Nanobody mutations against a bacterial aspartate carbamoyltransferase

The target is aspartate carbamoyltransferase from Burkholderiales, possibly one domain of it.

Target sequence: MHQLVAAAAAALIGVSVTSAAEPAVTTSRQEDVAHKGASVMPFDLARTTHFFDDTPDGGVETITANDPKDVRQTALIRSHLAIEARRFARGDFSDPARIHGQDMAGLTDLAHAGDRLRVSYANVPAGARLTFASDDPAVVTAIHTWFAAQRSDHGAHMHLHHK

Starting nanobody sequence: QVQLAESGGGLVQPGGSLRLSCSASGGLSDDYILGWYRQAPGKQRELVASIVVIDPSITNYADSVKGRFTISRDNVEKRVYLEMNNLKPEDTAVYYCNAFDGFRDYWGQGTQVTVSS

The predicted pose of the binder on its target:
């Protein structure tokens, strides 16, 4: 009980590495998402790890290179997320829509959130993260809905996924 | 199609400094990553530093050059720079300017940097 509290305090550092349980069968939707993702993202999906973690006021998307010495993959991750942060901040969710479909849960609400959605970029070791935040509970719900759909669509490619 | 030209290489003693410059002509869009690679004899070309066009505060460095090299960009003159300080013999290489548009790398012809006593 008490040792879990200490681990929970360390977990504010964010994204714990957990053993991923991959489904026994990859769905055709997950295969289609992986194929389309490879045409949009400049980094190698097989050499990177993706996380989508909910927060009380939004969520955090983290992408890291599996090899911390792979400076090129790190640079590609950082460039892509920097570009996406600016696109998302202005309501441009066309890349997720192309990968996951135009009716992906949460995207319409996020695209119309305007300045109620804040998106910020930060470097992390071997990668980058985007922080999505809002003071509007409806926008927070849209972020959580979108992240849940992201986690579902990327199941076969999530190496270190918490949910 | 972007075209890249490097300048500023040369011979310098250990501990010295050099500044490389790269001019970019043709189209650069916000989606580009600009960078410097180097290739020593018998070794593979390696990324030294990169800078994101849409947000030049986002840079990456090889571990071997962190704290000694600085990449920067002048958007008005469409140039990218590599300031190299505290140079070491291990930094001896041909340095290439690079642009990456998300799918294709574009390269300059290279400029020689030699660090020797």
């Amino acid at each position: 009980m008490h040792q879990l509290v200490a681990a929970a305090a360390a977990a504010l550092i964010g994204v714990s590495v957990t053993s991923a349980a991959e489904p026994a069968v990859t769905t055709s939707r997950q295969e289609d998402v992986a194929h389309k993702g490879a045409s949009v993202m400049p980094f190698d999906l097989a050499r990177t790890t993706h996380f989508f973690d909910d927060t009380p006021d939004g969520g955090v998307e983290t992408i890291t290179a599996n090899d911390p010495k792979d400076v090129r993959q790190t640079a590609l991750i950082r460039s892509h997320l920097a570009i996406e942060a600016r696109r998302f901040a202005r309501g441009d969710f066309s890349d997720p829509a192309r990968i996951h479909g135009q009716d992906m849960a949460g995207l319409t609400d996020l695209a119309h959130a305007g300045d109620r959605l804040r998106v910020s970029y930060a470097n992390v070791p071997a990668g980058a993260r985007l922080t999505f935040a809002s003071d509007d509970p409806a926008v927070v719900t849209a972020i959580h809905t979108w992240f849940a759909a992201q986690r579902s669509d990327h199941g076969a490619h999530m190496h270190l996924h918490h949910k | 199609q972007v075209q890249l030209a490097e300048s500023g290489g040369g011979l310098v003693q250990p501990g010295g400094s050099l500044r490389l410059s790269c001019s970019a002509s043709g189209g650069l869009s916000d989606d580009y990553i600009l960078g410097w690679y180097r290739q020593a004899p018998g070794k593979q070309r390696e990324l030294v530093a990169s800078i994101v066009v849409i947000d030049p505060s986002i840079t990456n460095y090889a571990d071997s050059v962190k704290g000694r090299f600085t990449i920067s960009r002048d958007n008005v003159e469409k140039r990218v720079y590599l300031e190299m300080n505290n140079l070491k013999p291990e930094d001896t290489a041909v340095y290439y300017c690079n642009a990456f548009d998300g799918f294709r790398d574009y390269w300059g012809q290279g400029t020689q940097v030699t660090v020797s006593s």

Every structure and every outcome here is computed, not measured: they are a model's predictions of binding, judged from the interfaces it builds.

The first mutant carries Ile54Val, and I'd call it neutral for binding the target, as a prediction. Residue 54 lies in CDR2 of the nanobody. The isoleucine touches the target's Ile83 and Arg86, and its backbone hydrogen-bonds to Arg86. Valine keeps the backbone bond and the Arg86 contact but gives up Ile83. The two side chains are both greasy and differ little in size, which probably explains the small effect. The starting sequence remains the working design.

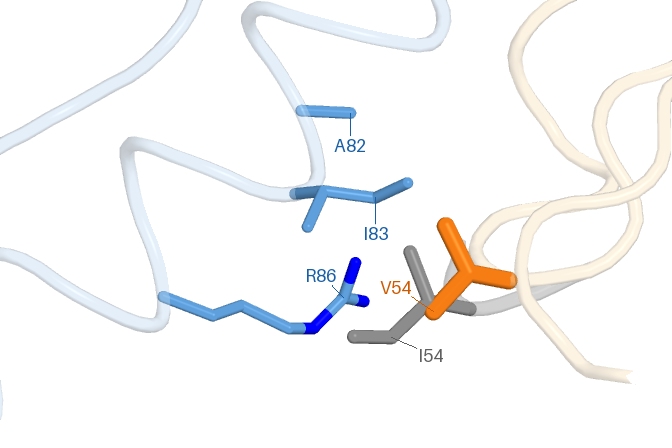
Ile54Val, with the old side chain in gray, the new one in orange, and the target's Ala82, Ile83 and Arg86 in blue. The close-ups each come from a single predicted structure, whose polar contacts are dashed; only those that persist from model to model count as bonds in the text.

The next mutant, Ser50Val/Asp55Ile, is likely a setback, and a large one. Both residues are in CDR2. Ser50 makes only slight contact with the target's Ala75, while Asp55 forms a salt bridge with the target's Arg86. The modelled mutant has no reliable placement on the target, so its new contacts can't be read. Isoleucine has no charge to offer Arg86, which may contribute, but the pair doesn't show which mutation matters. The working design is unchanged.

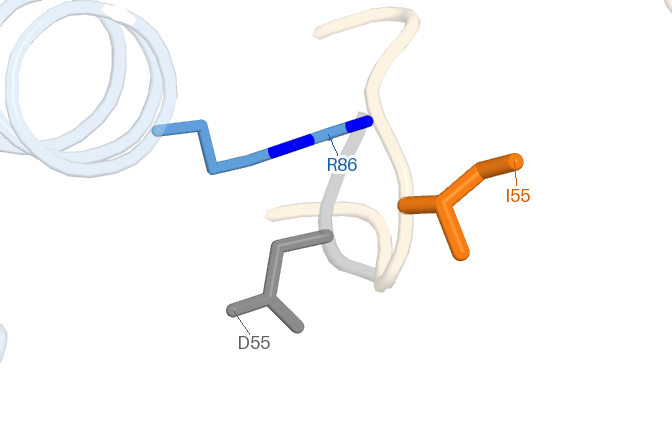
Asp55Ile, shown beside the target's Arg86.

As a result of Ile33Trp/Val52His/Gly102Val, predicted affinity decreases sharply. Ile33, in CDR1, touches the target's Leu76 and Ser79; Val52, in CDR2, touches Ser79; Gly102, in CDR3, lightly meets Pro42. All three replacements are bulkier, and crowding is a plausible cause, though the model finds no dependable pose in which to see it. Nothing here separates the three, and none is kept.

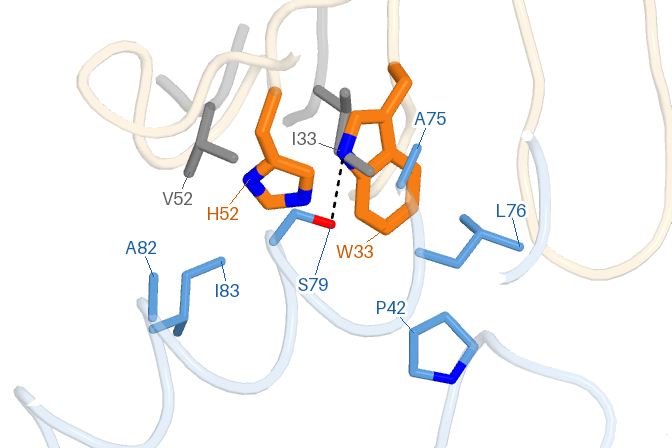
Ile33Trp and Val52His, with the target's Pro42, Ala75, Leu76, Ser79, Ala82 and Ile83.

Here's my read on Val52Met: probably a gain in affinity. Where valine reaches only the target's Ser79, the longer methionine also meets Ala82 and Ile83. The backbone hydrogen bond from Ile54 to Arg86 disappears in the model. The added nonpolar contact may outweigh that loss. Met52 enters the working design.

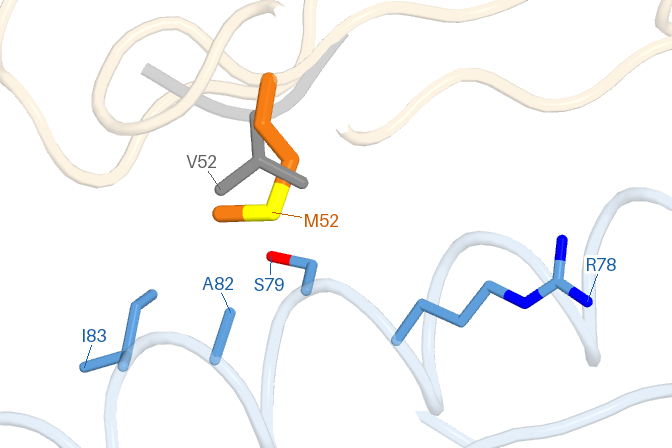
Val52Met, with the target's Arg78, Ser79, Ala82 and Ile83.

Annotation for Ile33Val, now tested alongside Met52: affinity-neutral, by prediction. In this design the CDR1 isoleucine rests against the target's Ser79, and valine only grazes it. The contact shrinks, yet the predicted binding stays about the same, perhaps because one nonpolar side chain replaces another of similar size. Ile33 stays.

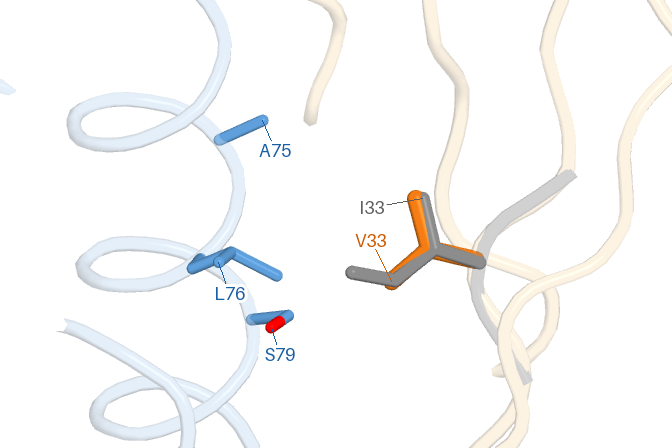
Ile33Val, with the target's Ala75, Leu76 and Ser79.

The predicted effect of Ser50Asn/Ile54Asp on binding is negative. On paper the new CDR2 contacts look attractive: Asn50 hydrogen-bonds to the target's Ser79, and Asp54 forms a salt bridge with Arg86, which Ile54 had met through nonpolar contact. But the nanobody also settles in a different pose, so the gains can't be weighed one for one against what was there before. The contacts don't explain the loss, and the two mutations can't be told apart. Neither is carried forward.

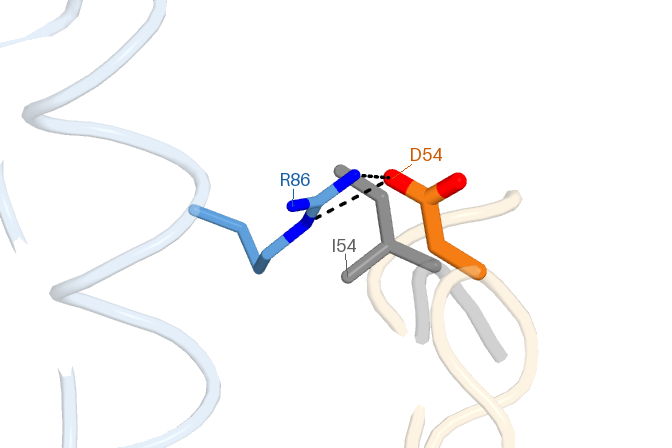
Ile54Asp near the target's Arg86, with the old binder laid onto the new pose.

I'd call Ser50Val, tested alone, a loser for binding the target, and the predicted drop is large. The serine's contact with the target's Ala75 is slight, yet the valine mutant has no trustworthy pose at all. Valine is bulkier and cannot hydrogen-bond, and either property could be the problem. This single mutation is enough to cause a collapse like that of Ser50Val/Asp55Ile, so the earlier pair says little about Asp55. Ser50 is retained.

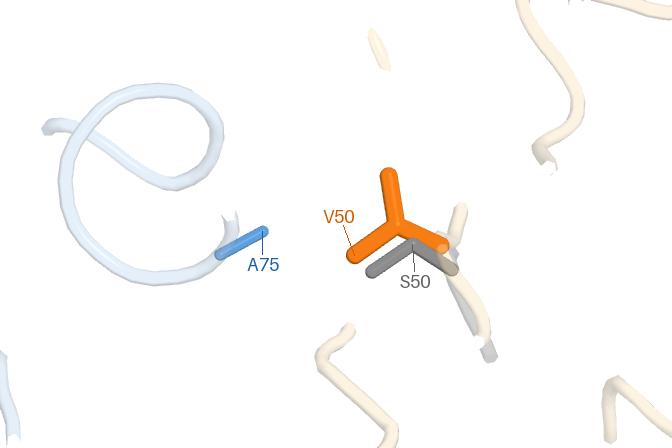
Ser50Val, with the target's Ala75.

Ser50Gly is likely a setback too, on prediction, though a milder one than valine. Glycine has no side chain, and the light touch on the target's Ala75 is no longer held steadily. That contact seems too small to account for the whole loss. Taken with the valine result, it suggests that a small polar side chain suits this spot. Ser50 stays again.

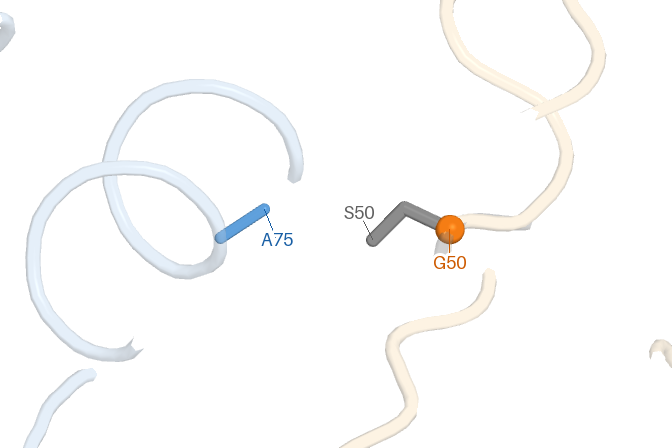
Ser50Gly, with the target's Ala75.

As a result of Gly102Gln, predicted affinity increases. Glycine at this CDR3 position only brushes the target's Pro42. Glutamine hydrogen-bonds to Ser79 and lies against Ile83. A side chain that is both polar and fairly long can plausibly serve both neighbors. Gln102 joins Met52 in the working design.

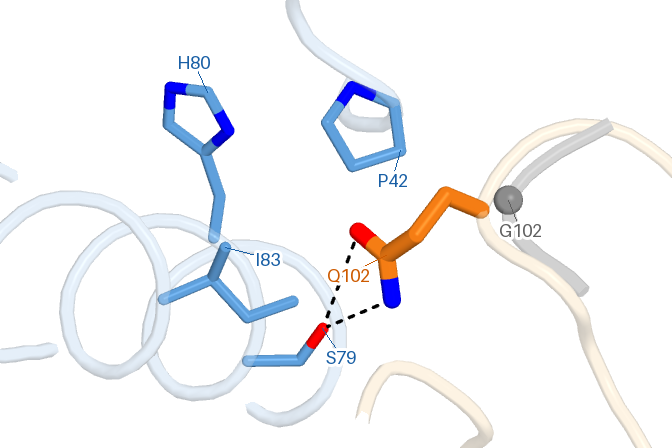
Gly102Gln, with the target's Pro42, Ser79, His80 and Ile83.

Here's my read on Ile33Val/Met52Ala: probably a gain in affinity. Val33 now touches the target's Ala75 instead of Leu76 and Ser79, and Ala52 keeps Ser79 but gives up Ala82 and Ile83. Around them the interface rearranges: Ile54 gains Ile83, Phe100 gains Arg72, and the backbone of Asp101 hydrogen-bonds to Arg72, while Gln102 loses its bond to Ser79. Smaller side chains may let the loops settle closer, but that is only an inference. Ile33Val was neutral by itself beside Met52, yet the pair doesn't prove that Met52Ala deserves the credit. Both mutations are kept.

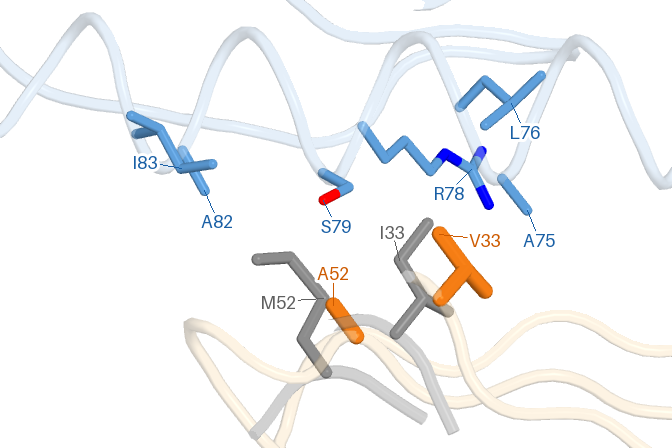
Ile33Val and Met52Ala, with the target's Ala75, Leu76, Arg78, Ser79, Ala82 and Ile83.

Annotation for Phe100Trp/Gln102Arg: affinity-reducing, and strongly so in the prediction. Both are CDR3 positions. Trp100 holds the same target residues as Phe100, Arg72 and Leu76. Gln102 had been touching Pro42, Phe43 and Asp44 and hydrogen-bonding to the backbone of the last two; Arg102 keeps only Pro42. The Asp101 backbone bond to Arg72 goes as well. The lost hydrogen bonds are a likely part of the cost, but the share of each mutation is unknown. The working design stands.

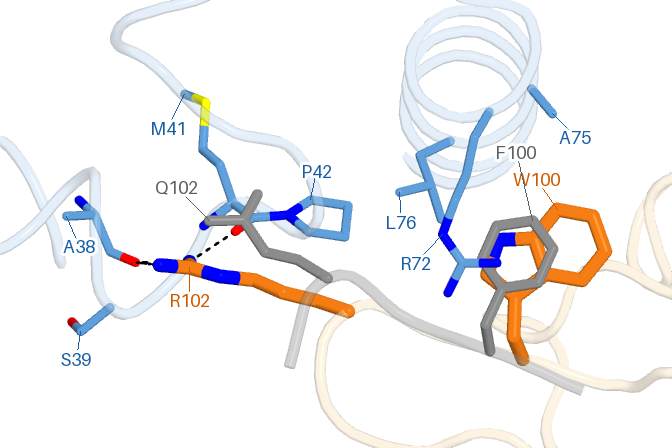
Phe100Trp and Gln102Arg, with the target's Ala38, Ser39, Met41, Pro42, Arg72, Ala75 and Leu76.

The predicted effect of Asp55Thr/Ile58Thr/Asp105Gln on binding is strongly negative. Asp55 in CDR2 and Asp105 in CDR3 form salt bridges with the target's Arg86 and Arg72, and Ile58 in CDR2 touches Arg78 and Tyr121. The mutant has no pose firm enough to interpret. Removing two negative charges that face arginines is a reasonable suspect, though the three mutations are never separated. All are dropped.

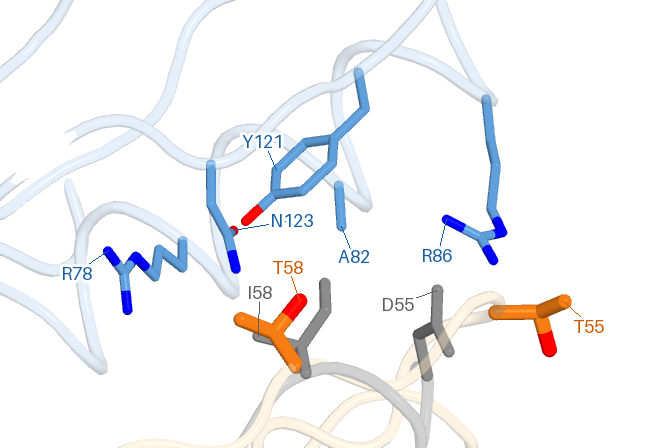
Asp55Thr and Ile58Thr, laid onto the earlier design's pose, with the target's Arg78, Ala82, Arg86, Tyr121 and Asn123.

I'd call Ala52Gly/Arg104Lys a loser for binding the target, by a wide predicted margin. Ala52 rests on the target's Ser79, and Arg104, in CDR3, lightly meets Arg72. Neither replacement keeps a steady contact. Glycine lacks even alanine's methyl group and makes the chain more flexible, which may hurt, but the lysine could share the blame. The working design keeps Ala52 and Arg104.

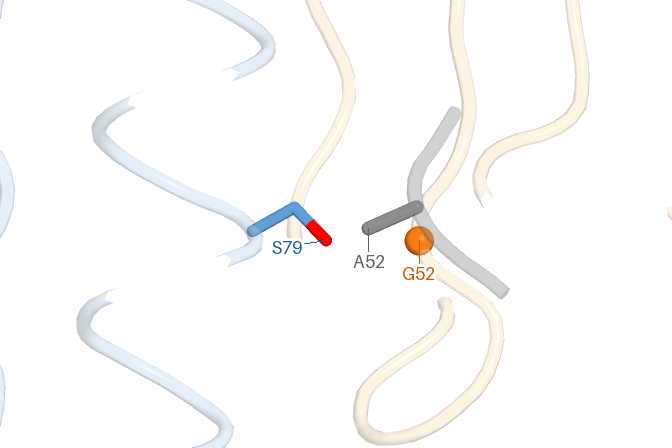
Ala52Gly, with the target's Ser79.

Phe103Arg is likely a wash in predicted affinity. Phe103, in CDR3, makes only faint contact with the target's Ala38 and Met41 in this design. Arginine instead hydrogen-bonds to the backbone of Ala38. A polar contact may simply be replacing a weak nonpolar one. Phe103 remains.

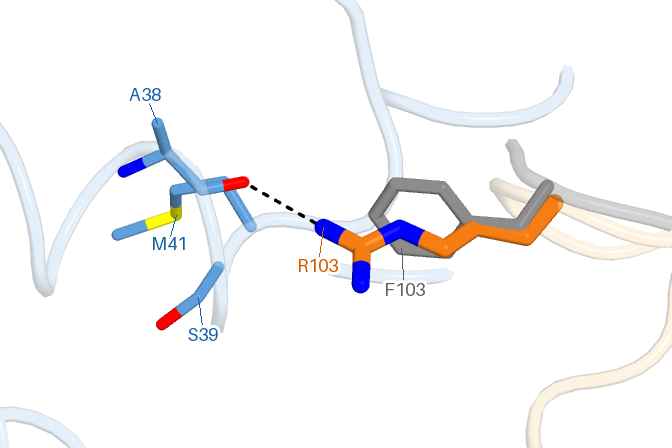
Phe103Arg, with the target's Ala38, Ser39 and Met41.

As a result of Tyr32Leu/Ile54Thr/Asp55Arg, predicted affinity decreases sharply. Tyr32, in CDR1, grazes the target's Ser79; Ile54 touches Ile83 and Arg86; Asp55 pairs with Arg86. No believable pose survives. Arginine at 55 would set positive charge against positive charge, a likely penalty, but its effect is not isolated from the other two. None is adopted.

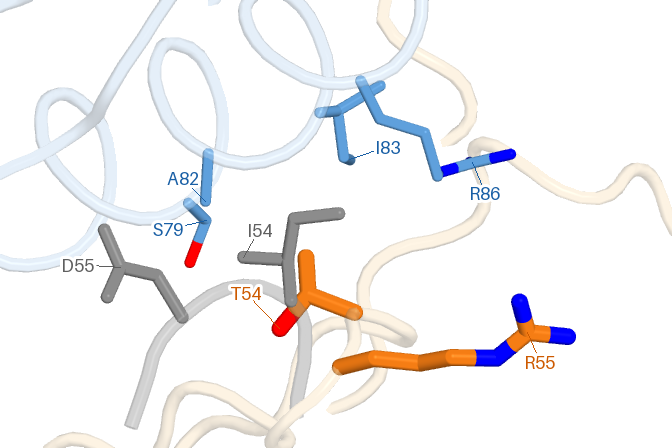
Ile54Thr and Asp55Arg, with the target's Ser79, Ala82, Ile83 and Arg86.

Here's my read on Ile54Val/Asp101Thr/Gln102Gly: probably a gain in affinity. Val54 keeps Ile83 and Arg86 and adds a backbone hydrogen bond to Arg86. Thr101 and Gly102 make only light contacts, so the Asp101 backbone bond to Arg72 and the Gln102 bonds to Phe43 and Asp44 are gone, as is the Asp55 salt bridge with Arg86. In return, Phe103 now meets the target's Ser39, Met41 and Pro42. That new nonpolar contact may offset the losses, but no single mutation can claim the gain. All three are carried forward, which returns position 102 to its original glycine.

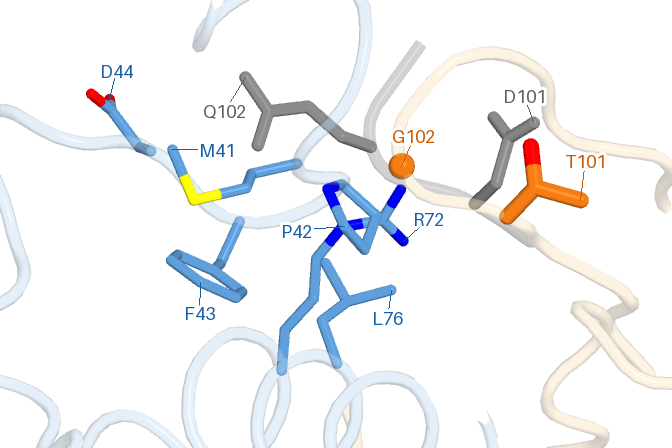
Asp101Thr and Gln102Gly, with the target's Met41, Pro42, Phe43, Asp44, Arg72 and Leu76.

Annotation for Asp30Met: affinity-neutral, as predicted. Asp30, in CDR1, makes slight contact with the target's Ser79 and Ile83, and methionine adds only a slight touch on Arg86. Changing charge for a longer nonpolar chain probably matters little where contact is this light. Asp30 stays.

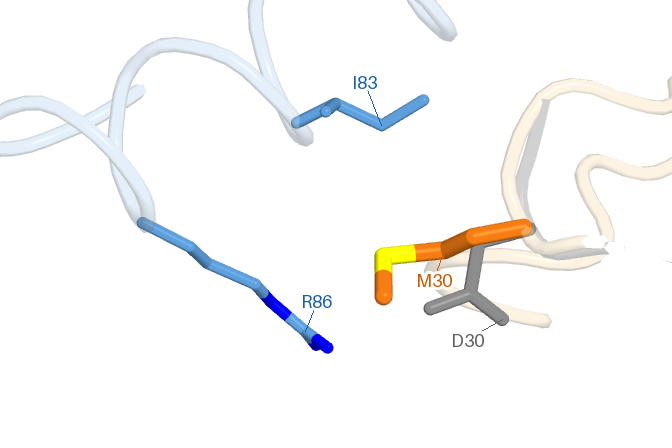
Asp30Met, with the target's Ile83 and Arg86.

The predicted effect of Val33Ile on binding is neutral. Valine touches the target's Ala75; isoleucine touches Ala75, Leu76 and Ser79. The extra contact brings no visible benefit, perhaps because valine already fills the need for a modest nonpolar group. Val33 is kept.

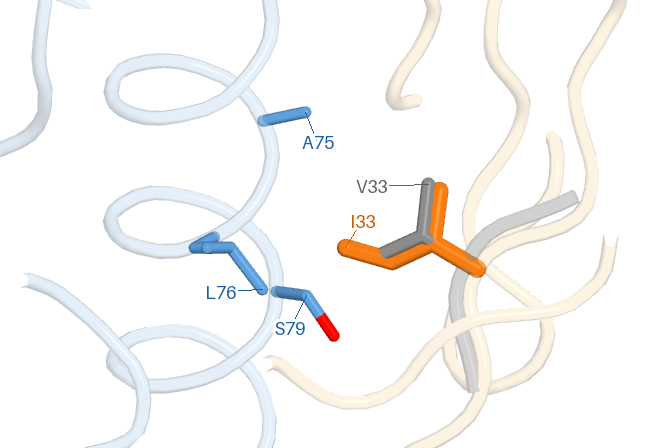
Val33Ile, with the target's Ala75, Leu76 and Ser79.

The best design overall is therefore the one that gained Ile54Val/Asp101Thr/Gln102Gly. It differs from the start by Ile33Val, Val52Ala, Ile54Val and Asp101Thr, and it is predicted to bind far better.

Final nanobody sequence: QVQLAESGGGLVQPGGSLRLSCSASGGLSDDYVLGWYRQAPGKQRELVASIAVVDPSITNYADSVKGRFTISRDNVEKRVYLEMNNLKPEDTAVYYCNAFTGFRDYWGQGTQVTVSS

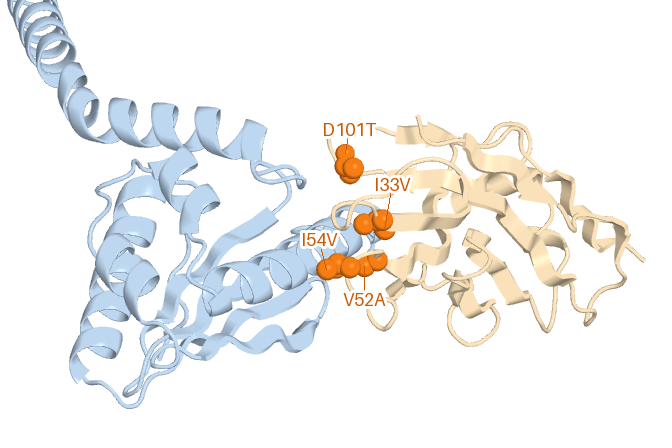
The whole final complex, target in pale blue and nanobody in pale orange, with the side chains that differ from the start as orange spheres.

What this target wants, so far as the predictions favor anything, is a snug and mostly nonpolar fit along the helix running from Ala75 to Arg86, anchored by polar contacts to its arginines. Position 33 accepts valine or isoleucine about equally. Position 50 favors serine: valine is far worse and glycine worse. Position 52 accepts small or medium nonpolar side chains, with alanine in the best design; glycine appears only in a failed pair. Position 54 suits valine or isoleucine, while aspartate and threonine appear only in losing combinations.

In the final model, Asp105 pairs with Arg72, Tyr37 also hydrogen-bonds to Arg72, and Asn60 bonds to Arg78. Keeping these is prudent, though only Asp105 was varied, and never alone. Asp55 is less clear: every mutant that replaces it does badly, always in company, yet the best design loses its salt bridge. In CDR3, Phe100 on Arg72 and Leu76 and Phe103 against Met41 and Pro42 supply aromatic contact, although arginine at 103 was tolerated in an earlier design. Position 102 depends on its surroundings, since glutamine helps in one design and glycine belongs to the best.

The predictions advise against bulk at position 50 and caution against abandoning several contacts at once. They also show that an added hydrogen bond or salt bridge does not guarantee a better binder.